Shaping a minibinder against a transcriptional regulator

The target was a transcriptional regulator, or possibly one domain of it: MPEEMAEPEETEGSTRMSDPEPELEIVHLLRAVTVELGAHSARFAQRNGMHPTDVRALIALMDAARAGEATTAGHLGAALGLNSAGTTALVDRLERAGHVRRVRDERDRRRVTVEVDERAVALGWSHFGPLIGRAVELLRGYDERELAAIRGFLTGVREAAADDGREPRHNEPG

The starting design was an 81-residue minibinder: GLEGMSKEELEEEARRSAREAYERTRRRAEELAESDSEEGRAARQKYYMVEYMKEETKEAIKSGFISKSVLRGYIRPFQSQ

Predicted complex (target, then binder):
Amino acid sequence: MPEEMAEPEETEGSTRMSDPEPELEIVHLLRAVTVELGAHSARFAQRNGMHPTDVRALIALMDAARAGEATTAGHLGAALGLNSAGTTALVDRLERAGHVRRVRDERDRRRVTVEVDERAVALGWSHFGPLIGRAVELLRGYDERELAAIRGFLTGVREAAADDGREPRHNEPG
Amino acid sequence: GLEGMSKEELEEEARRSAREAYERTRRRAEELAESDSEEGRAARQKYYMVEYMKEETKEAIKSGFISKSVLRGYIRPFQSQ
């Protein structure tokens, strides 16, 4: 038995003693959620004979399509952290599987975009839709103030993670 | 079918199919609103899923750059709900 449980460690007057640490619990849960969401996406990749990066690419393409942004292979590669060769291999693989196609801009034939096939859209809906439905059901149990707090936390974490990635490697060896 | 439609026709069909699927799934979820059954839970989750996809479709159409292929990909799942 660890001796820590038998020892009186803290004296009166410490704000630490009166404050359970729910913030650390929530951070631990966030980490657990990312593991589970990763596993969920990995099952999608496995079921469809895809690499994990392929799933990330399809999600990115769908996000861009929803935002009304045409996606070149270069933009896709940058979003995924891939070099030129890795990007070409990714797009070739997705195209061979029928999940995307390259579309040449009629006004600028040097500009090629990548579009998602309707069947890949339907596959994503089939796999991710039920999880989304369950998540919305959970959120319906919260009031407006609670939803605002959840939104603020998730937004803040997303921004913190993106900021760390946005200015990397000014001195990265080539 | 969908392959012969113009982009504008596909956008209108996407709005229509999304609205119909939303209303159908909403009514079913409301019919089972007090149920703890597996059927009631499934109906609520389907309604929320369709609601999410309807909003995503609306935002994509509003953006003005969505492709015909993506539009067909949105429409087909709605037609099966």

The site ran along a helical stretch of the target, from Glu118 past Trp125 to Arg140, and took in Arg66 and the loop at Gly68. The binder met it mainly with its second and third helices. Nothing here was measured; every structure and every outcome was computed.

We began with R44V, V50H and F78Y. In the binder, Arg44 formed a salt bridge with the target's Glu137, while Val50 and Phe78 made no steady contact. Modeling suggested that, upon these mutations, the binder lost affinity. The variant had no reliable placement on the target. The missing bridge may have mattered, but the other mutations could equally have disturbed the fold.

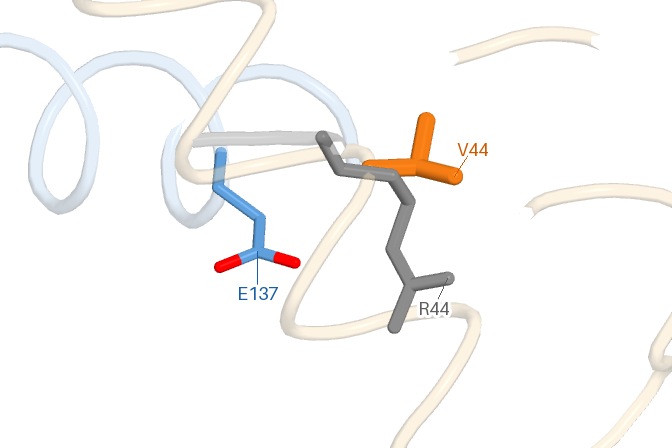
R44V overlaid on the earlier pose near target Glu137, with the old side chain gray, the new one orange and target residues blue. In every panel, a dashed line is a polar contact in that particular model; some don't hold up in repeat predictions, and the text doesn't count them.

Next came F65R, in a binder loop where phenylalanine rested against the target's Gly68. The model suggested that this left affinity higher than before. Arginine kept the contact and added a hydrogen bond to the Gly68 backbone, so a polar group probably suited this exposed loop. The variant became the running best.

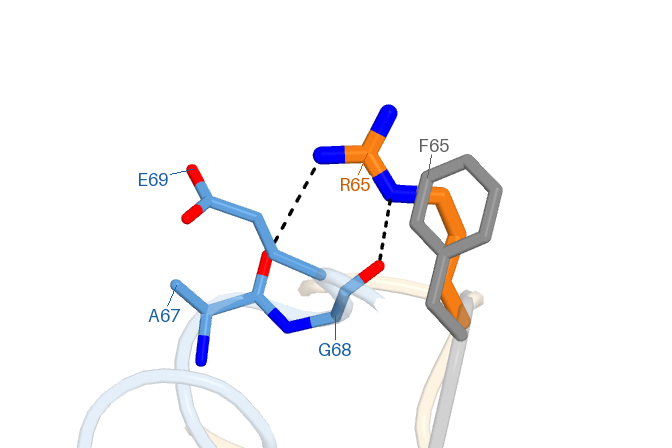
F65R with target Ala67, Gly68 and Glu69.

Y48G removed a second-helix ring that lay across the target's Gly133, Val136, Glu137 and Arg140. Owing to this mutation, the modeled complex weakened sharply. No dependable pose emerged, suggesting that this version of the binder relied on the ring's broad packing.

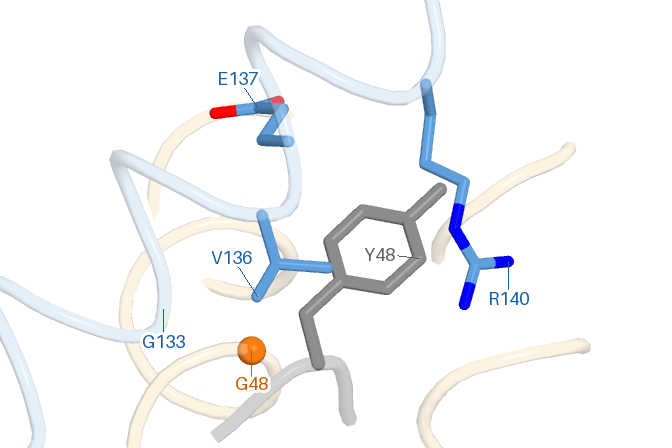
Y48G overlaid on the earlier pose, with target Gly133, Val136, Glu137 and Arg140.

The next variant combined Q45Y, M53A and P77V. Binder Gln45 touched the target's Gly133 and Arg134 and hydrogen-bonded to Glu137; Met53 touched target Trp125, and Pro77 both Ala122 and Trp125. Carrying these mutations, the binder was predicted to attach more firmly. The new residues kept the same neighbors, though the hydrogen bond went, and binder Met49 now reached Trp125. Packing around that tryptophan may have improved, but no single mutation could be credited. All three were carried forward.

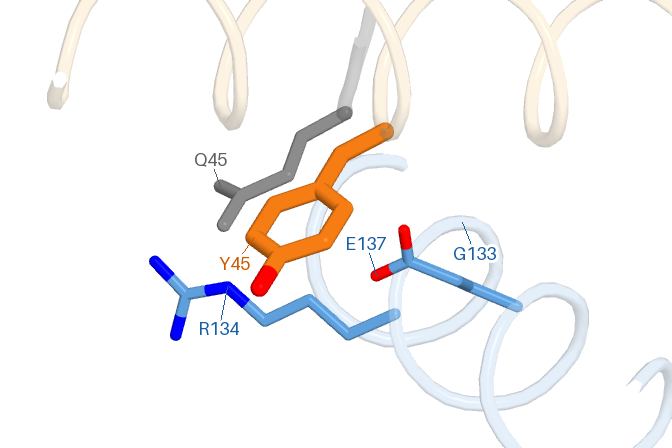
Q45Y with target Gly133, Arg134 and Glu137.

Y52W enlarged a binder ring that sat against the target's Trp125, Ile132 and Val136. Modeling suggested that the binder lost affinity. Tryptophan touched the same residues, so the contacts did not explain the loss; perhaps tyrosine already filled the space.

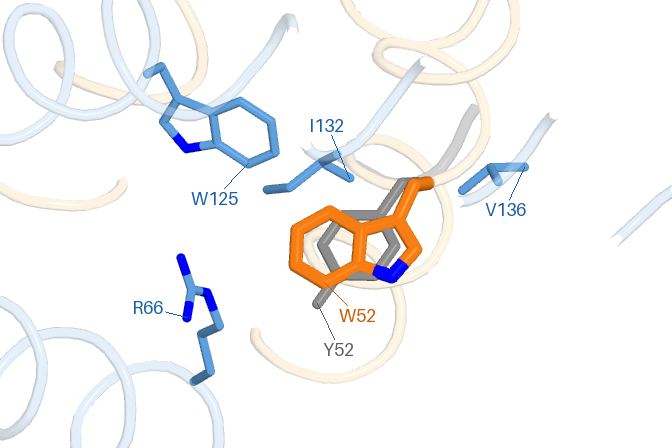
Y52W with target Arg66, Trp125, Ile132 and Val136.

V77I added a carbon to a third-helix valine lying on the target's Ala122 and Trp125. The model put affinity lower than before. Again the partners were unchanged, and a tight fit was only a plausible guess.

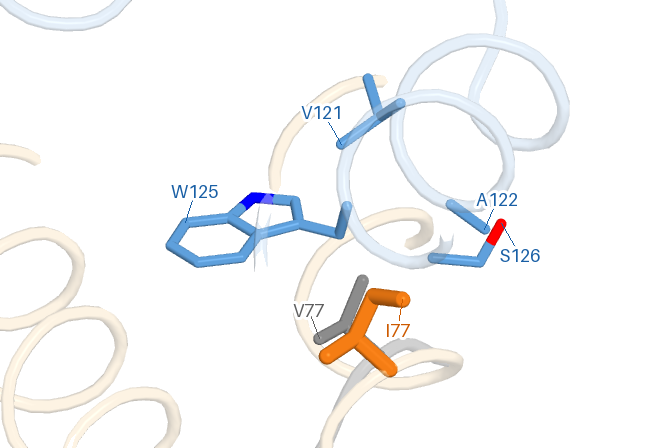
V77I with target Val121, Ala122, Trp125 and Ser126.

Then came Y48F with R72E. Binder Tyr48 still covered the target patch from Gly133 to Arg140, and Arg72 formed a salt bridge with target Glu118. Owing to the pair, the predicted complex weakened greatly. Phenylalanine preserved the packing, while Glu72 put a negative charge beside Glu118, although binder Glu3 no longer lay near that acid. Repulsion in place of attraction seemed the likelier cause, but neither mutation was tested alone.

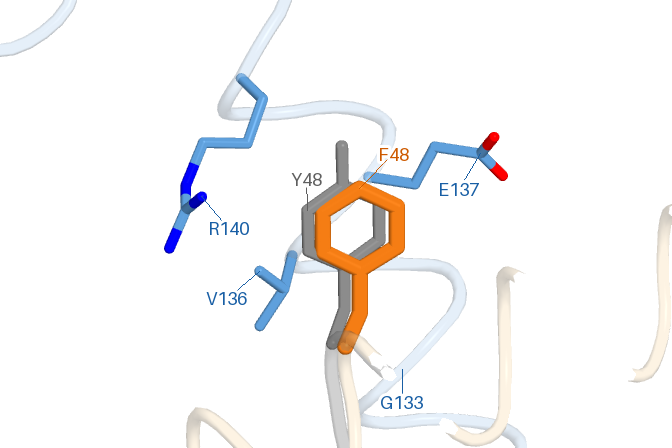
Y48F with target Gly133, Val136, Glu137 and Arg140.

Y45A and M49I changed neighboring turns of the second helix. Binder Tyr45 lay on the target's Gly133, Arg134 and Glu137, and Met49 on Trp125 and Gly129. Carrying both, the binder was expected to attach far less firmly. Alanine only grazed Gly133, while isoleucine kept methionine's partners and added target Pro130. Lost surface or awkward branching might have contributed; this variant could not separate them.

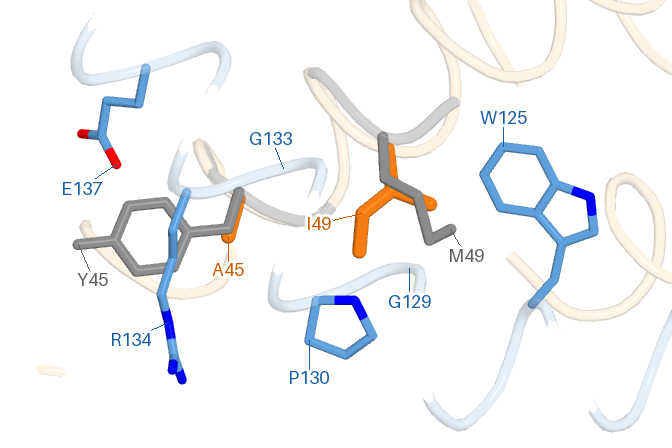
M49I and Y45A with target Trp125, Gly129, Pro130, Gly133, Arg134 and Glu137.

Another variant brought R44E, M49Y and S63G. Binder Arg44 paired with the target's Glu137, Met49 touched Trp125 and Gly129, and Ser63 brushed Ala67 and Gly68. Modeling suggested a large loss of affinity. Glu44 now faced a like charge, Tyr49 traded Trp125 for Pro130, and Gly63 made no steady contact. Repulsion, poorer packing and a looser helix were all possible causes.

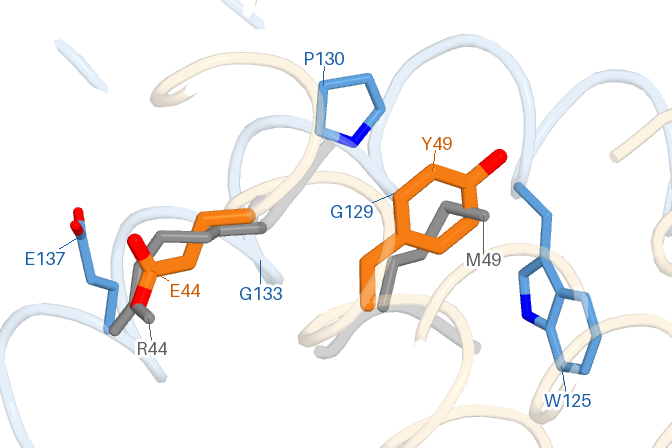
M49Y and R44E with target Trp125, Gly129, Pro130, Gly133 and Glu137.

M49I was then tried alone, replacing the methionine on the target's Trp125 and Gly129. The model suggested that it left affinity lower. Isoleucine again added Pro130, but binder Tyr45 lost touch with target Glu137, and binder Arg65 lost its hydrogen bond to Gly68. A branched side chain may have nudged the binder out of place where flexible methionine fitted.

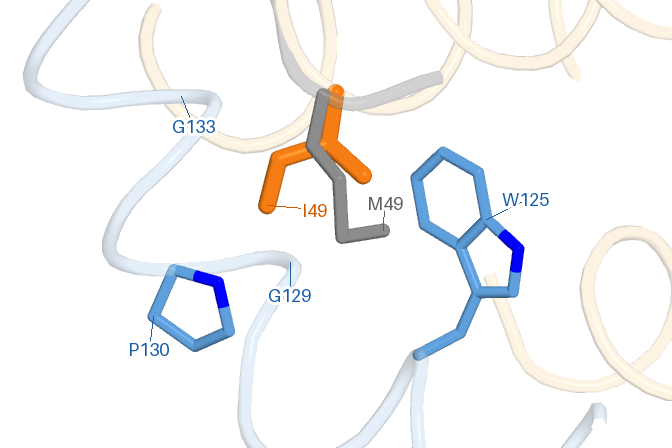
M49I with target Trp125, Gly129, Pro130 and Gly133.

E56K reversed the charge of a binder glutamate that lay against the target's Arg66 in a salt bridge. Owing to this mutation, the computed complex weakened. Lysine still touched Arg66, but two positive charges now met, which probably explained the loss.

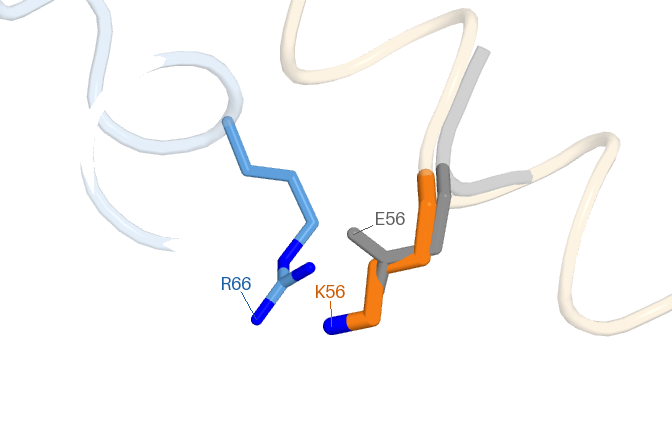
E56K with target Arg66.

We then saw E3S, R44K and E56D together. Binder Glu3 sat near the target's like-charged Glu118, while Arg44 bridged to Glu137 and Glu56 to Arg66. Carrying these mutations, the binder was predicted to attach about as firmly as before. Serine made no steady contact, and lysine and aspartate kept both bridges, suggesting that charge mattered more than exact shape. The running best stayed unchanged.

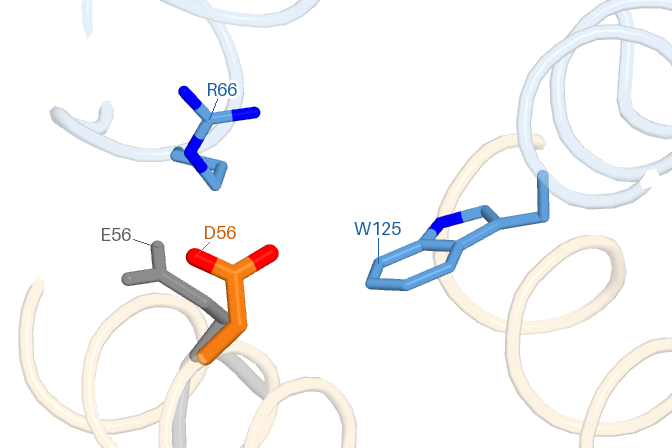
E56D with target Arg66 and Trp125.

Y45A was next taken by itself, removing the ring from the target's Gly133, Arg134 and Glu137. Modeling suggested that the binder gained affinity. Alanine touched only Arg134, but binder Arg44 now packed against Glu137, and binder Arg65 hydrogen-bonded to the backbone of target Ala67. A smaller residue perhaps let the binder settle better, a benefit not seen alongside M49I. This became the running best.

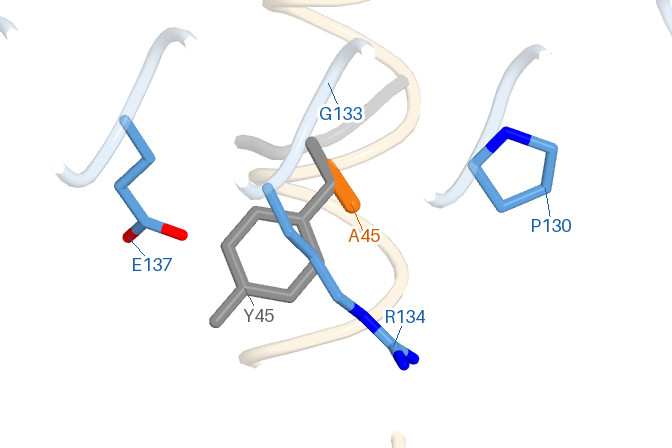
Y45A with target Pro130, Gly133, Arg134 and Glu137.

Y48G was then paired with Y74L. Binder Tyr48 spanned the target's Gly133, Val136, Glu137 and Arg140, and Tyr74 touched Trp125. The model suggested that the pair left affinity higher. Gly48 hardly touched the target, but binder Tyr47 reached Arg140, and Leu74 met both Val121 and Trp125. Binder Arg65 lost its bond to Ala67. Since Y48G alone had been so costly earlier, its effect apparently depended on context, whether Leu74 or the intervening mutations. Both mutations were carried forward.

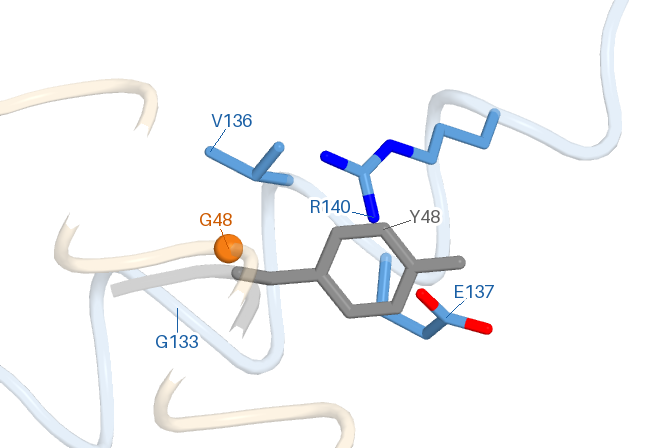
Y48G with target Gly133, Val136, Glu137 and Arg140.

R44Y, A60D and R65L followed. Binder Arg44 rested on the target's Glu137, Ala60 on Arg66, and Arg65 on Gly68. Owing to these mutations, the modeled complex weakened considerably. Tyr44 still touched Glu137, Asp60 formed a salt bridge with Arg66, and Leu65 touched Ala67 and Gly68. These contacts did not explain the loss, though removing two positive charges and adding a negative one may have been unfavorable against an acidic target.

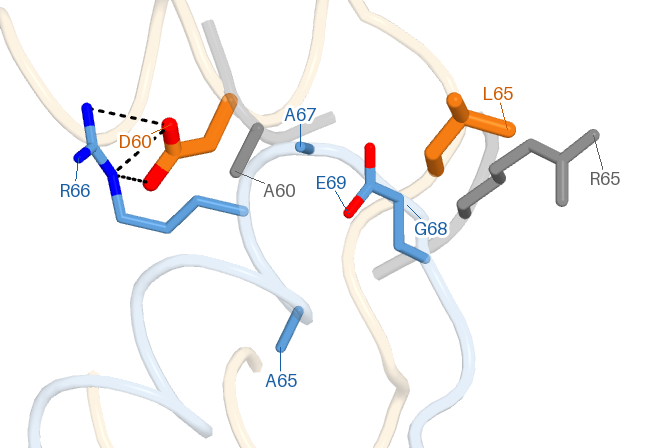
R65L and A60D with target Ala65, Arg66, Ala67, Gly68 and Glu69.

The best design overall therefore carried Q45A, Y48G, M53A, F65R, Y74L and P77V. It was predicted to bind far better than the start, with a confidently modeled interface: GLEGMSKEELEEEARRSAREAYERTRRRAEELAESDSEEGRAARAKYGMVEYAKEETKEAIKSGRISKSVLRGLIRVFQSQ

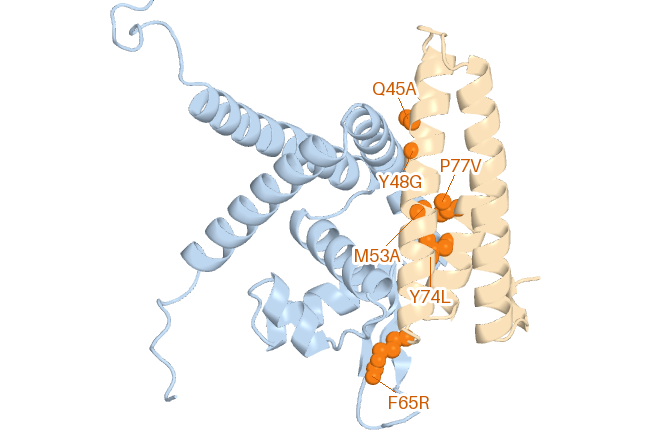
The final complex, with the target pale blue, the binder pale orange and side chains that differ from the start as orange spheres.

So what did this target want? The predictions favored a close-fitting, largely hydrophobic cluster around its Trp125, made from binder Met49, Tyr52, Ala53, Leu74 and Val77. They disfavored branching at 49 and extra bulk at 52 or 77. Alanine was preferred to tyrosine at 45 when Met49 was present, and the ring at 48 was dispensable only in the later setting, with Leu74 in place and Tyr47 reaching the target's Arg140.

Around that core, the predictions favored complementary charges: an acid at binder position 56 for target Arg66, and positive residues at 44 and 72 near target Glu137 and Glu118, although those two were only altered alongside other mutations. Arginine at 65 suited the target's Gly68 loop. Binder Glu51 and Arg76 bridged to target Arg140 and Glu118, and binder Ser69 supplied hydrogen bonds, but none of these was varied. The main things to avoid appeared to be turning a salt bridge into a like-charged pair and crowding side chains that already fitted.